Scientist: The target is an SCP2 domain-containing protein from a Thermoplasmata archaeon: MTVEEELALLVDRFNRRAETNPAVSDELSDLERTIRLRLTDEGTYAVDLRGGRLGGLRTSATGPADITITTDVATFHGLVRKDLGPMKAIFSQKLKIEGSLDDKLLFRRLL
The starting antibody Fv, each chain numbered sequentially, is: VH: QVQLQQSGAELAKPGASVNLSCKASGYTLKGLYIHWVKQRPGQGLEWIGYIYVGAGTTSYNQQFKDKATLTADKSSSTAYMQLSRLTYEDSSVYYCARPLDQSRPWLLRLAVWGTGTTVTVSS VL: DVLMTQIPLSLPVSLGDQASISCRSSQNHGDNSWLIVVEWYLQKPGQSPKLLIYKTSNRHSGVPDRFSGSGSGTDFTLKISRVEAEDLGVYYCFQNFLDSYTFGSGTKLEIK
All structures and effects of substitutions here are computed rather than measured.

The first mutant changes VL His29 to Phe and VL Trp34 to Phe. The histidine rests on target Phe91, the tryptophan on target Ile97 and Lys104. Does it retain less affinity than the starting parent?

Colleague: Yes, less is predicted. No reliable binding pose emerges, so neither substitution can be singled out.

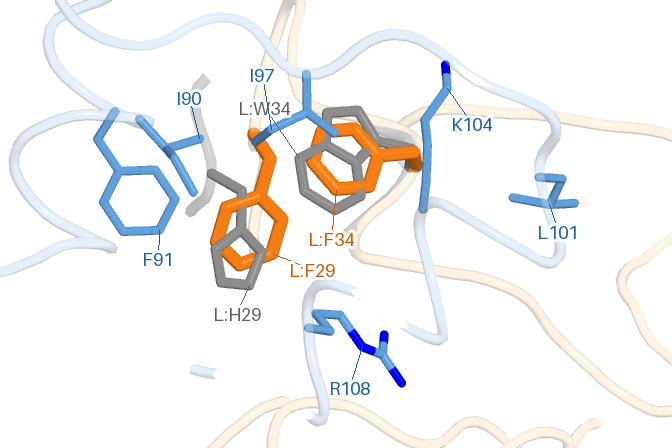
VL His29 to Phe and Trp34 to Phe near target Phe91, Ile97 and Lys104, with old side chains gray, new ones orange and the target blue. In every panel, a dashed line is a polar contact in that particular model; the text follows the consensus of the predictions, so the two can differ.

Scientist: At those same contacts, could VL His29 to Leu with VL Trp34 to Phe cost some grip?

Colleague: Yes, the predicted grip loosens, again without a settled pose. Both mutants shrink the tryptophan, but both also remove the histidine, leaving the cause open.

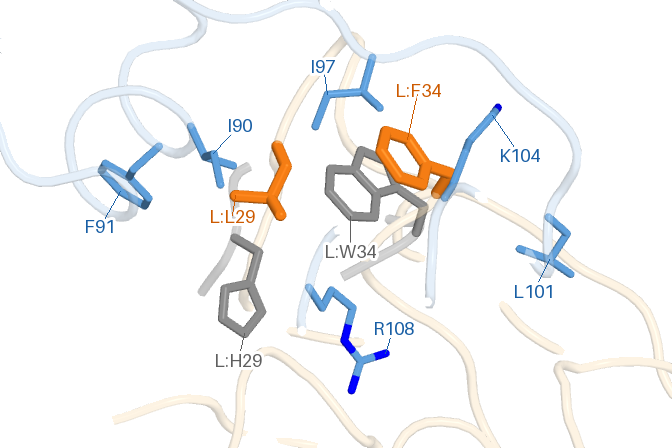
VL His29 to Leu and Trp34 to Phe near target Phe91, Ile97 and Lys104.

Scientist: VH Leu107 touches target Leu105. VL Leu35 lies against target Met87, Phe91 and Arg108, its backbone hydrogen-bonding to that arginine. What do VH Leu107 to Glu and VL Leu35 to Tyr do to affinity?

Colleague: They reduce it in the prediction, and the placement is uncertain. Glutamate may suit a greasy neighbour poorly, or tyrosine may be too bulky.

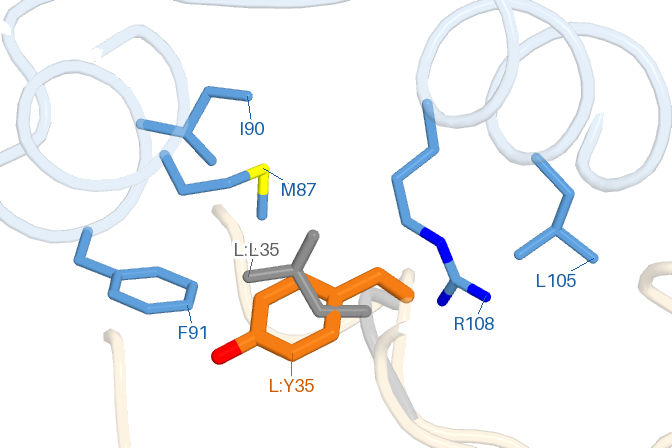
VL Leu35 to Tyr beside target Met87, Phe91 and Arg108.

Scientist: How is the favourability of binding affected by VH Tyr52 to Leu with VL Trp34 to Tyr? Tyr52 touches target Ala23 and hydrogen-bonds to target Asp26, while Trp34 meets target Ile97 and Lys104.

Colleague: The computed favourability falls sharply, with no dependable pose. Leucine cannot make that hydrogen bond, though the VL substitution could matter too.

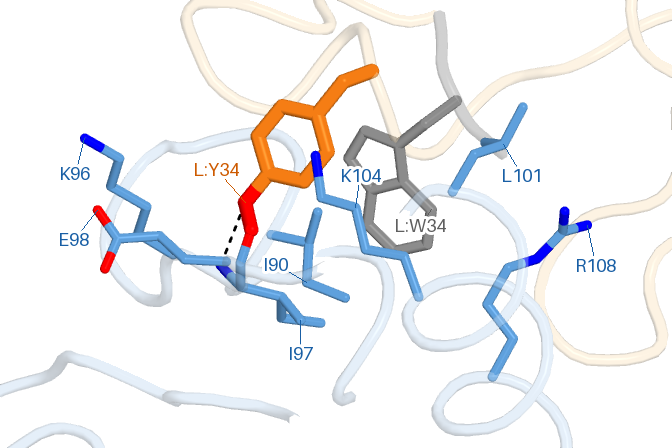
VL Trp34 to Tyr beside target Ile97 and Lys104.

Scientist: VL Asn32 contacts target Ile90 and Phe91 and hydrogen-bonds to the Ile90 backbone. VL Asp99 grazes target Arg109. With Asn32 to Val and Asp99 to Tyr, is less affinity retained?

Colleague: Yes, far less is expected, and the pose is unresolved. Branched valine might fit the loop badly, or the lost negative charge might matter.

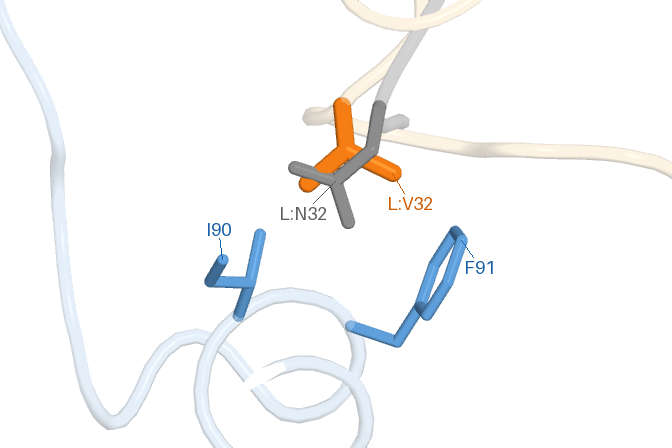
VL Asn32 to Val beside target Ile90 and Phe91.

Scientist: Could VH Tyr33 to Phe with VL Leu35 to Lys weaken the hold? Tyr33 leans on and hydrogen-bonds to target Glu27, and Leu35 sits among target Met87, Phe91 and Arg108.

Colleague: Yes, the modelled hold weakens greatly, leaving no trustworthy pose. Phenylalanine lacks the bonding hydroxyl, and lysine would bring positive charge to an oily patch beside an arginine. Either could contribute.

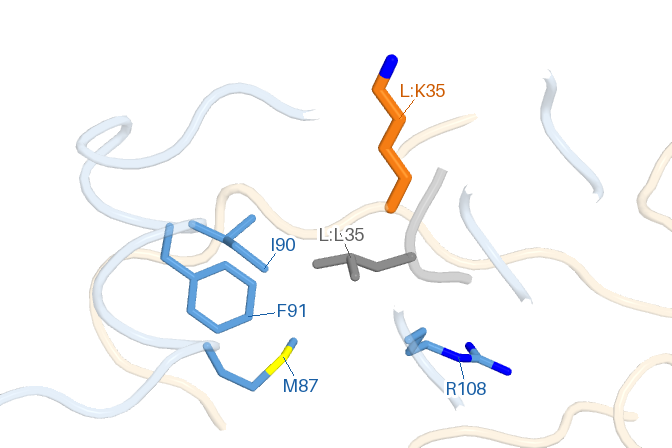
VL Leu35 to Lys, overlaid on the parent's pose, near target Met87, Phe91 and Arg108.

Scientist: What do VL His29 to Leu and VL Asn96 to Asp do to affinity? His29 touches target Phe91, and Asn96 makes a backbone hydrogen bond with target Arg108.

Colleague: Predicted affinity is about unchanged, so the parent stays. Leucine still touches Phe91, and aspartate keeps the bond while adding a salt bridge to Arg108. Losses elsewhere, including VH Ala55 against target Pro22, may offset that gain.

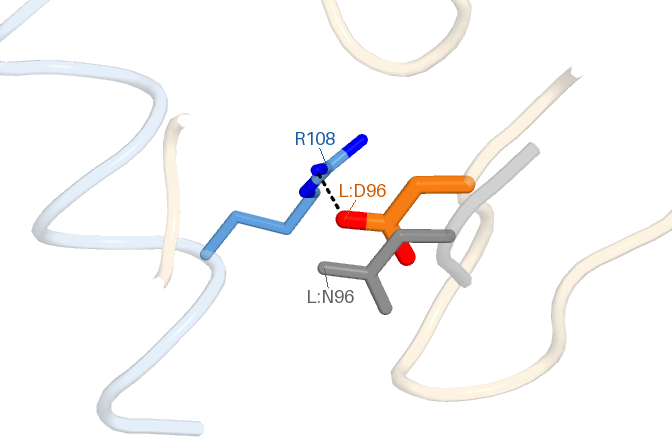
VL Asn96 to Asp beside target Arg108.

Scientist: VH Lys30 forms a salt bridge with target Asp30, and VL Asn32 meets target Ile90 and Phe91. How does binding respond to Lys30 to Ile with Asn32 to Met?

Colleague: It is predicted to become much less favourable, with no clear pose. Isoleucine cannot pair with the acid, and the longer methionine may crowd its site.

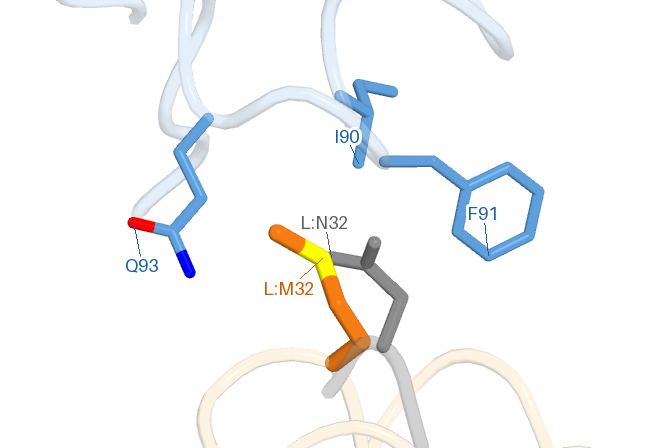
VL Asn32 to Met near target Ile90, Phe91 and Gln93.

Scientist: Does VL Ser33 to Asp with VL Trp34 to Phe leave less affinity? Ser33 has no lasting target contact, and Trp34 rests on target Ile97 and Lys104.

Colleague: No, the mutant is predicted to hold more, and becomes the parent. Aspartate forms a salt bridge with target Lys104. Phenylalanine contacts target Ile90, Ile97, Lys104, Leu105 and Arg108, with a backbone hydrogen bond to Arg108. Charge pairing and a snugger ring plausibly cooperate, since Phe34 did not help alongside the His29 substitutions.

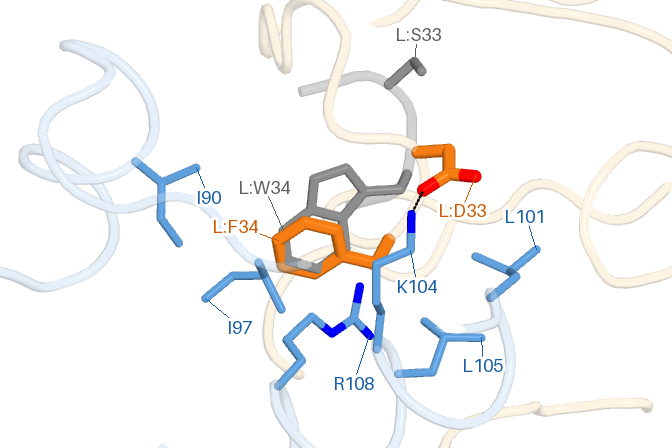
VL Ser33 to Asp and Trp34 to Phe among target Ile90, Ile97, Lys104, Leu105 and Arg108.

Scientist: Could VL Phe34 to Pro with VL Leu98 to Gly cost grip? Phe34 makes those contacts, and Leu98 now lies against target Met87 and Arg108.

Colleague: Yes, the predicted grip loosens drastically, and no convincing pose remains. Both substitutions strip away hydrophobic surface, and proline may also distort the backbone that bonds to Arg108.

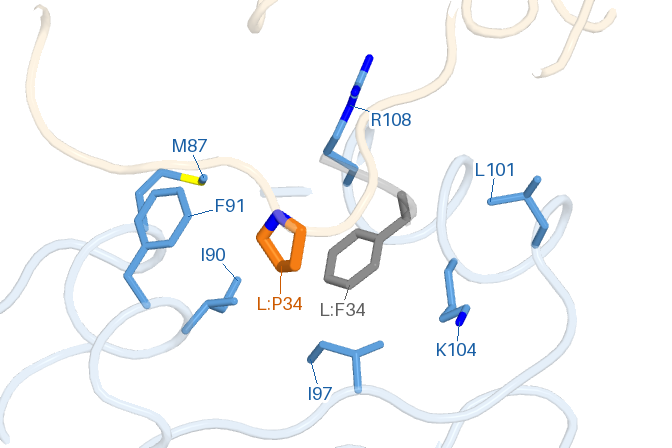
VL Phe34 to Pro, overlaid on the parent's pose, near target Ile90, Ile97, Lys104 and Arg108.

Scientist: What about affinity after VH Tyr52 to Asp and VL Leu35 to Thr? Tyr52 touches target Ala23 and bonds to target Asp26. Leu35 covers target Met87 and Phe91, its backbone bonding to target Arg108.

Colleague: Computed affinity drops steeply, without a credible pose. Aspartate would face another acid, and threonine offers less hydrophobic surface than leucine.

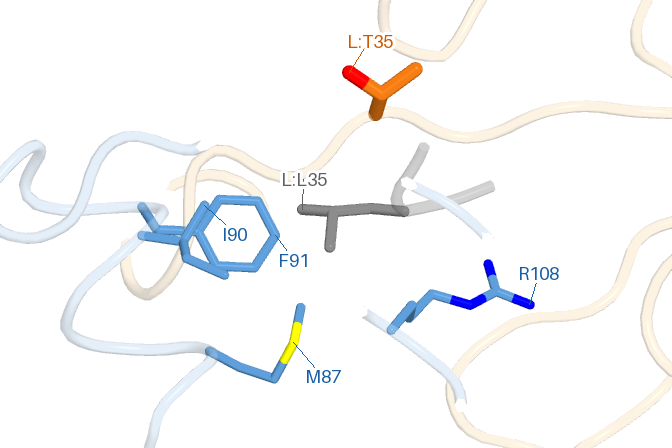
VL Leu35 to Thr, overlaid on the parent's pose, near target Met87, Phe91 and Arg108.

Scientist: VH Ser103 only brushes target Glu27, and VH Leu107 now just skims target Leu105. How do Ser103 to Gly and Leu107 to Phe affect binding?

Colleague: Its predicted favourability is essentially unaffected, and the parent stays. Glycine brushes Glu27, and phenylalanine skims target Asp102 and Leu105. Such marginal contacts probably contribute little.

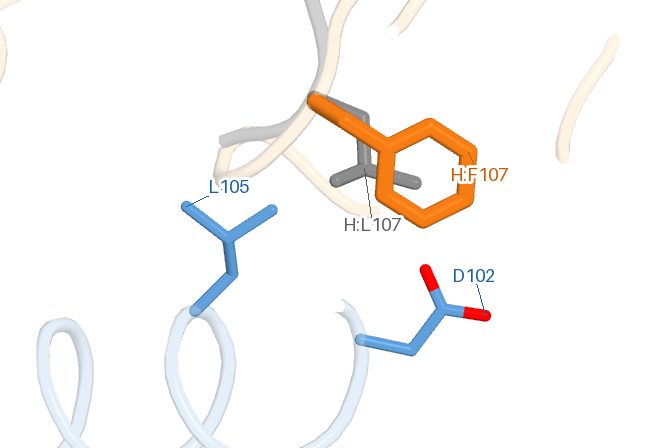
VH Leu107 to Phe near target Asp102 and Leu105.

Scientist: VL Val37 touches target Leu105, and VL Leu98 touches target Met87 and Arg108. Does the mutant with Val37 to Ala and Leu98 to Asn retain less affinity?

Colleague: Yes, the model predicts less. Alanine loses steady contact, and asparagine keeps Met87 but loses Arg108. VL Gln27 gains target Phe91, apparently too little to repay the lost packing.

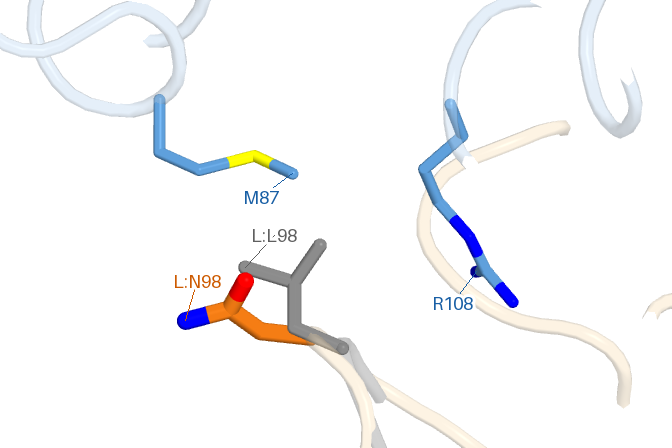
VL Leu98 to Asn beside target Met87 and Arg108.

Scientist: Could VH Pro105 to Thr with VL Asn32 to Ser loosen the grip? The proline rests on target Glu27, the asparagine now on target Ile90.

Colleague: No, the expected grip stays about as before, and we keep the parent. Threonine keeps the contact and adds a hydrogen bond to Glu27, while serine loses steady contact. VH Arg104 gains a salt bridge with target Asp30, but VL Leu98 loses target Arg108. The gains and losses seem to balance.

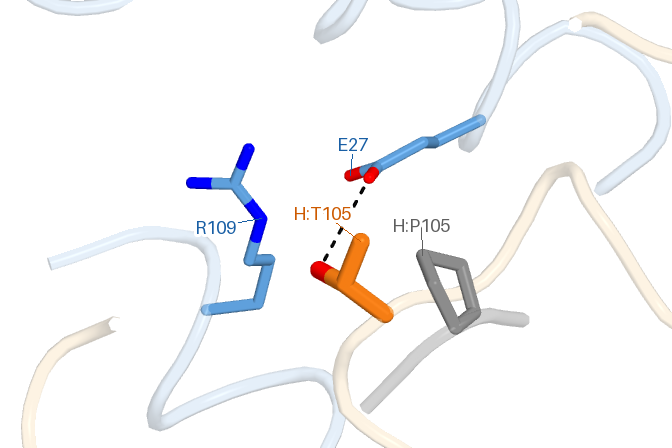
VH Pro105 to Thr near target Glu27 and Arg109.

Scientist: Neither VH Arg109 nor VL Asn58 steadily touches the target. What do Arg109 to Gln and Asn58 to Glu do to affinity?

Colleague: They raise predicted affinity, and this mutant becomes the parent. Neither new residue makes steady contact, so contacts don't explain it. The more negative charge or a change in loop shape might matter.

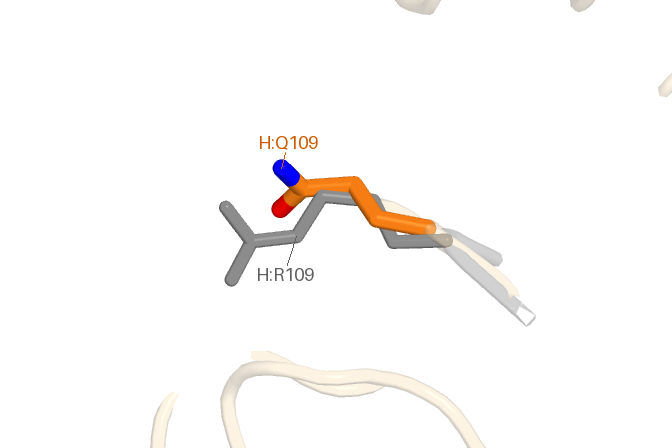
VH Arg109 to Gln, with no target residue close enough to show.

Scientist: VH Leu29 and VH Gly31, in the first heavy-chain loop, also lack steady target contacts. How do Leu29 to Phe and Gly31 to Leu affect the favourability of binding?

Colleague: It goes up in the prediction, and both are kept. The new leucine lies against target Asp26 and Glu27, probably covering their carbon portions where glycine had no side chain. Phenylalanine makes no steady contact but might support the loop, so the credit can't be divided.

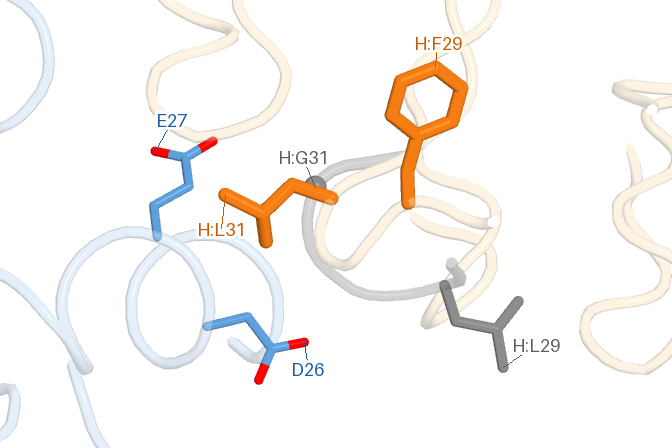
VH Leu29 to Phe and Gly31 to Leu near target Asp26 and Glu27.

Scientist: Which design is best overall?

Colleague: That last mutant, combining VH Phe29, Leu31 and Gln109 with VL Asp33, Phe34 and Glu58. It is predicted to bind far better than the start, with moderate confidence in the interface.
Its sequence is: VH: QVQLQQSGAELAKPGASVNLSCKASGYTFKLLYIHWVKQRPGQGLEWIGYIYVGAGTTSYNQQFKDKATLTADKSSSTAYMQLSRLTYEDSSVYYCARPLDQSRPWLLQLAVWGTGTTVTVSS VL: DVLMTQIPLSLPVSLGDQASISCRSSQNHGDNDFLIVVEWYLQKPGQSPKLLIYKTSERHSGVPDRFSGSGSGTDFTLKISRVEAEDLGVYYCFQNFLDSYTFGSGTKLEIK

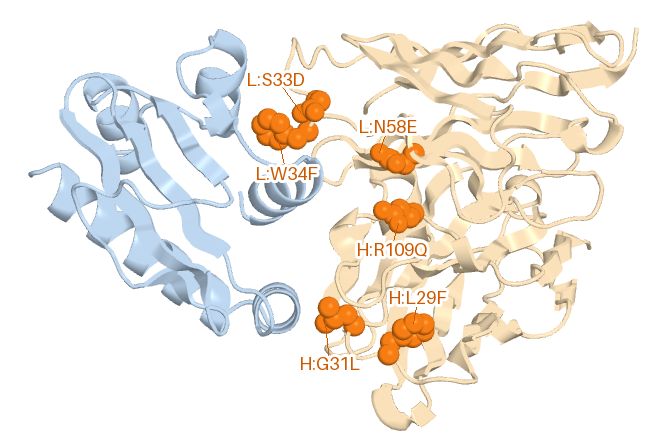
The final complex, target pale blue and binder pale orange, with side chains that differ from the start as orange spheres.

Scientist: What does this target want from a binder?

Colleague: The predictions favour hydrophobic packing edged with complementary charges. VL Phe34, Leu35, Val37 and Leu98 cover target Met87, Ile90, Phe91, Ile97 and Leu105, while VH Trp106 lies against target Leu31, Leu105 and Leu106. Backbone hydrogen bonds from VL positions 34, 35 and 96 engage target Arg108.

Target Asp26 and Glu27 suit the hydroxyls of VH Tyr52 and Tyr33, with VH Leu31 packed alongside. VL Asp33 pairs with target Lys104, VH Lys30 with target Asp30, and VH Arg104 and VL Lys55 with target Asp102.

The predictions argue against replacing those tyrosines, VH Lys30 or VL Leu35, and against shrinking VL Phe34, Val37 or Leu98. Since every substitution came paired with another, these preferences are inferences for any single position.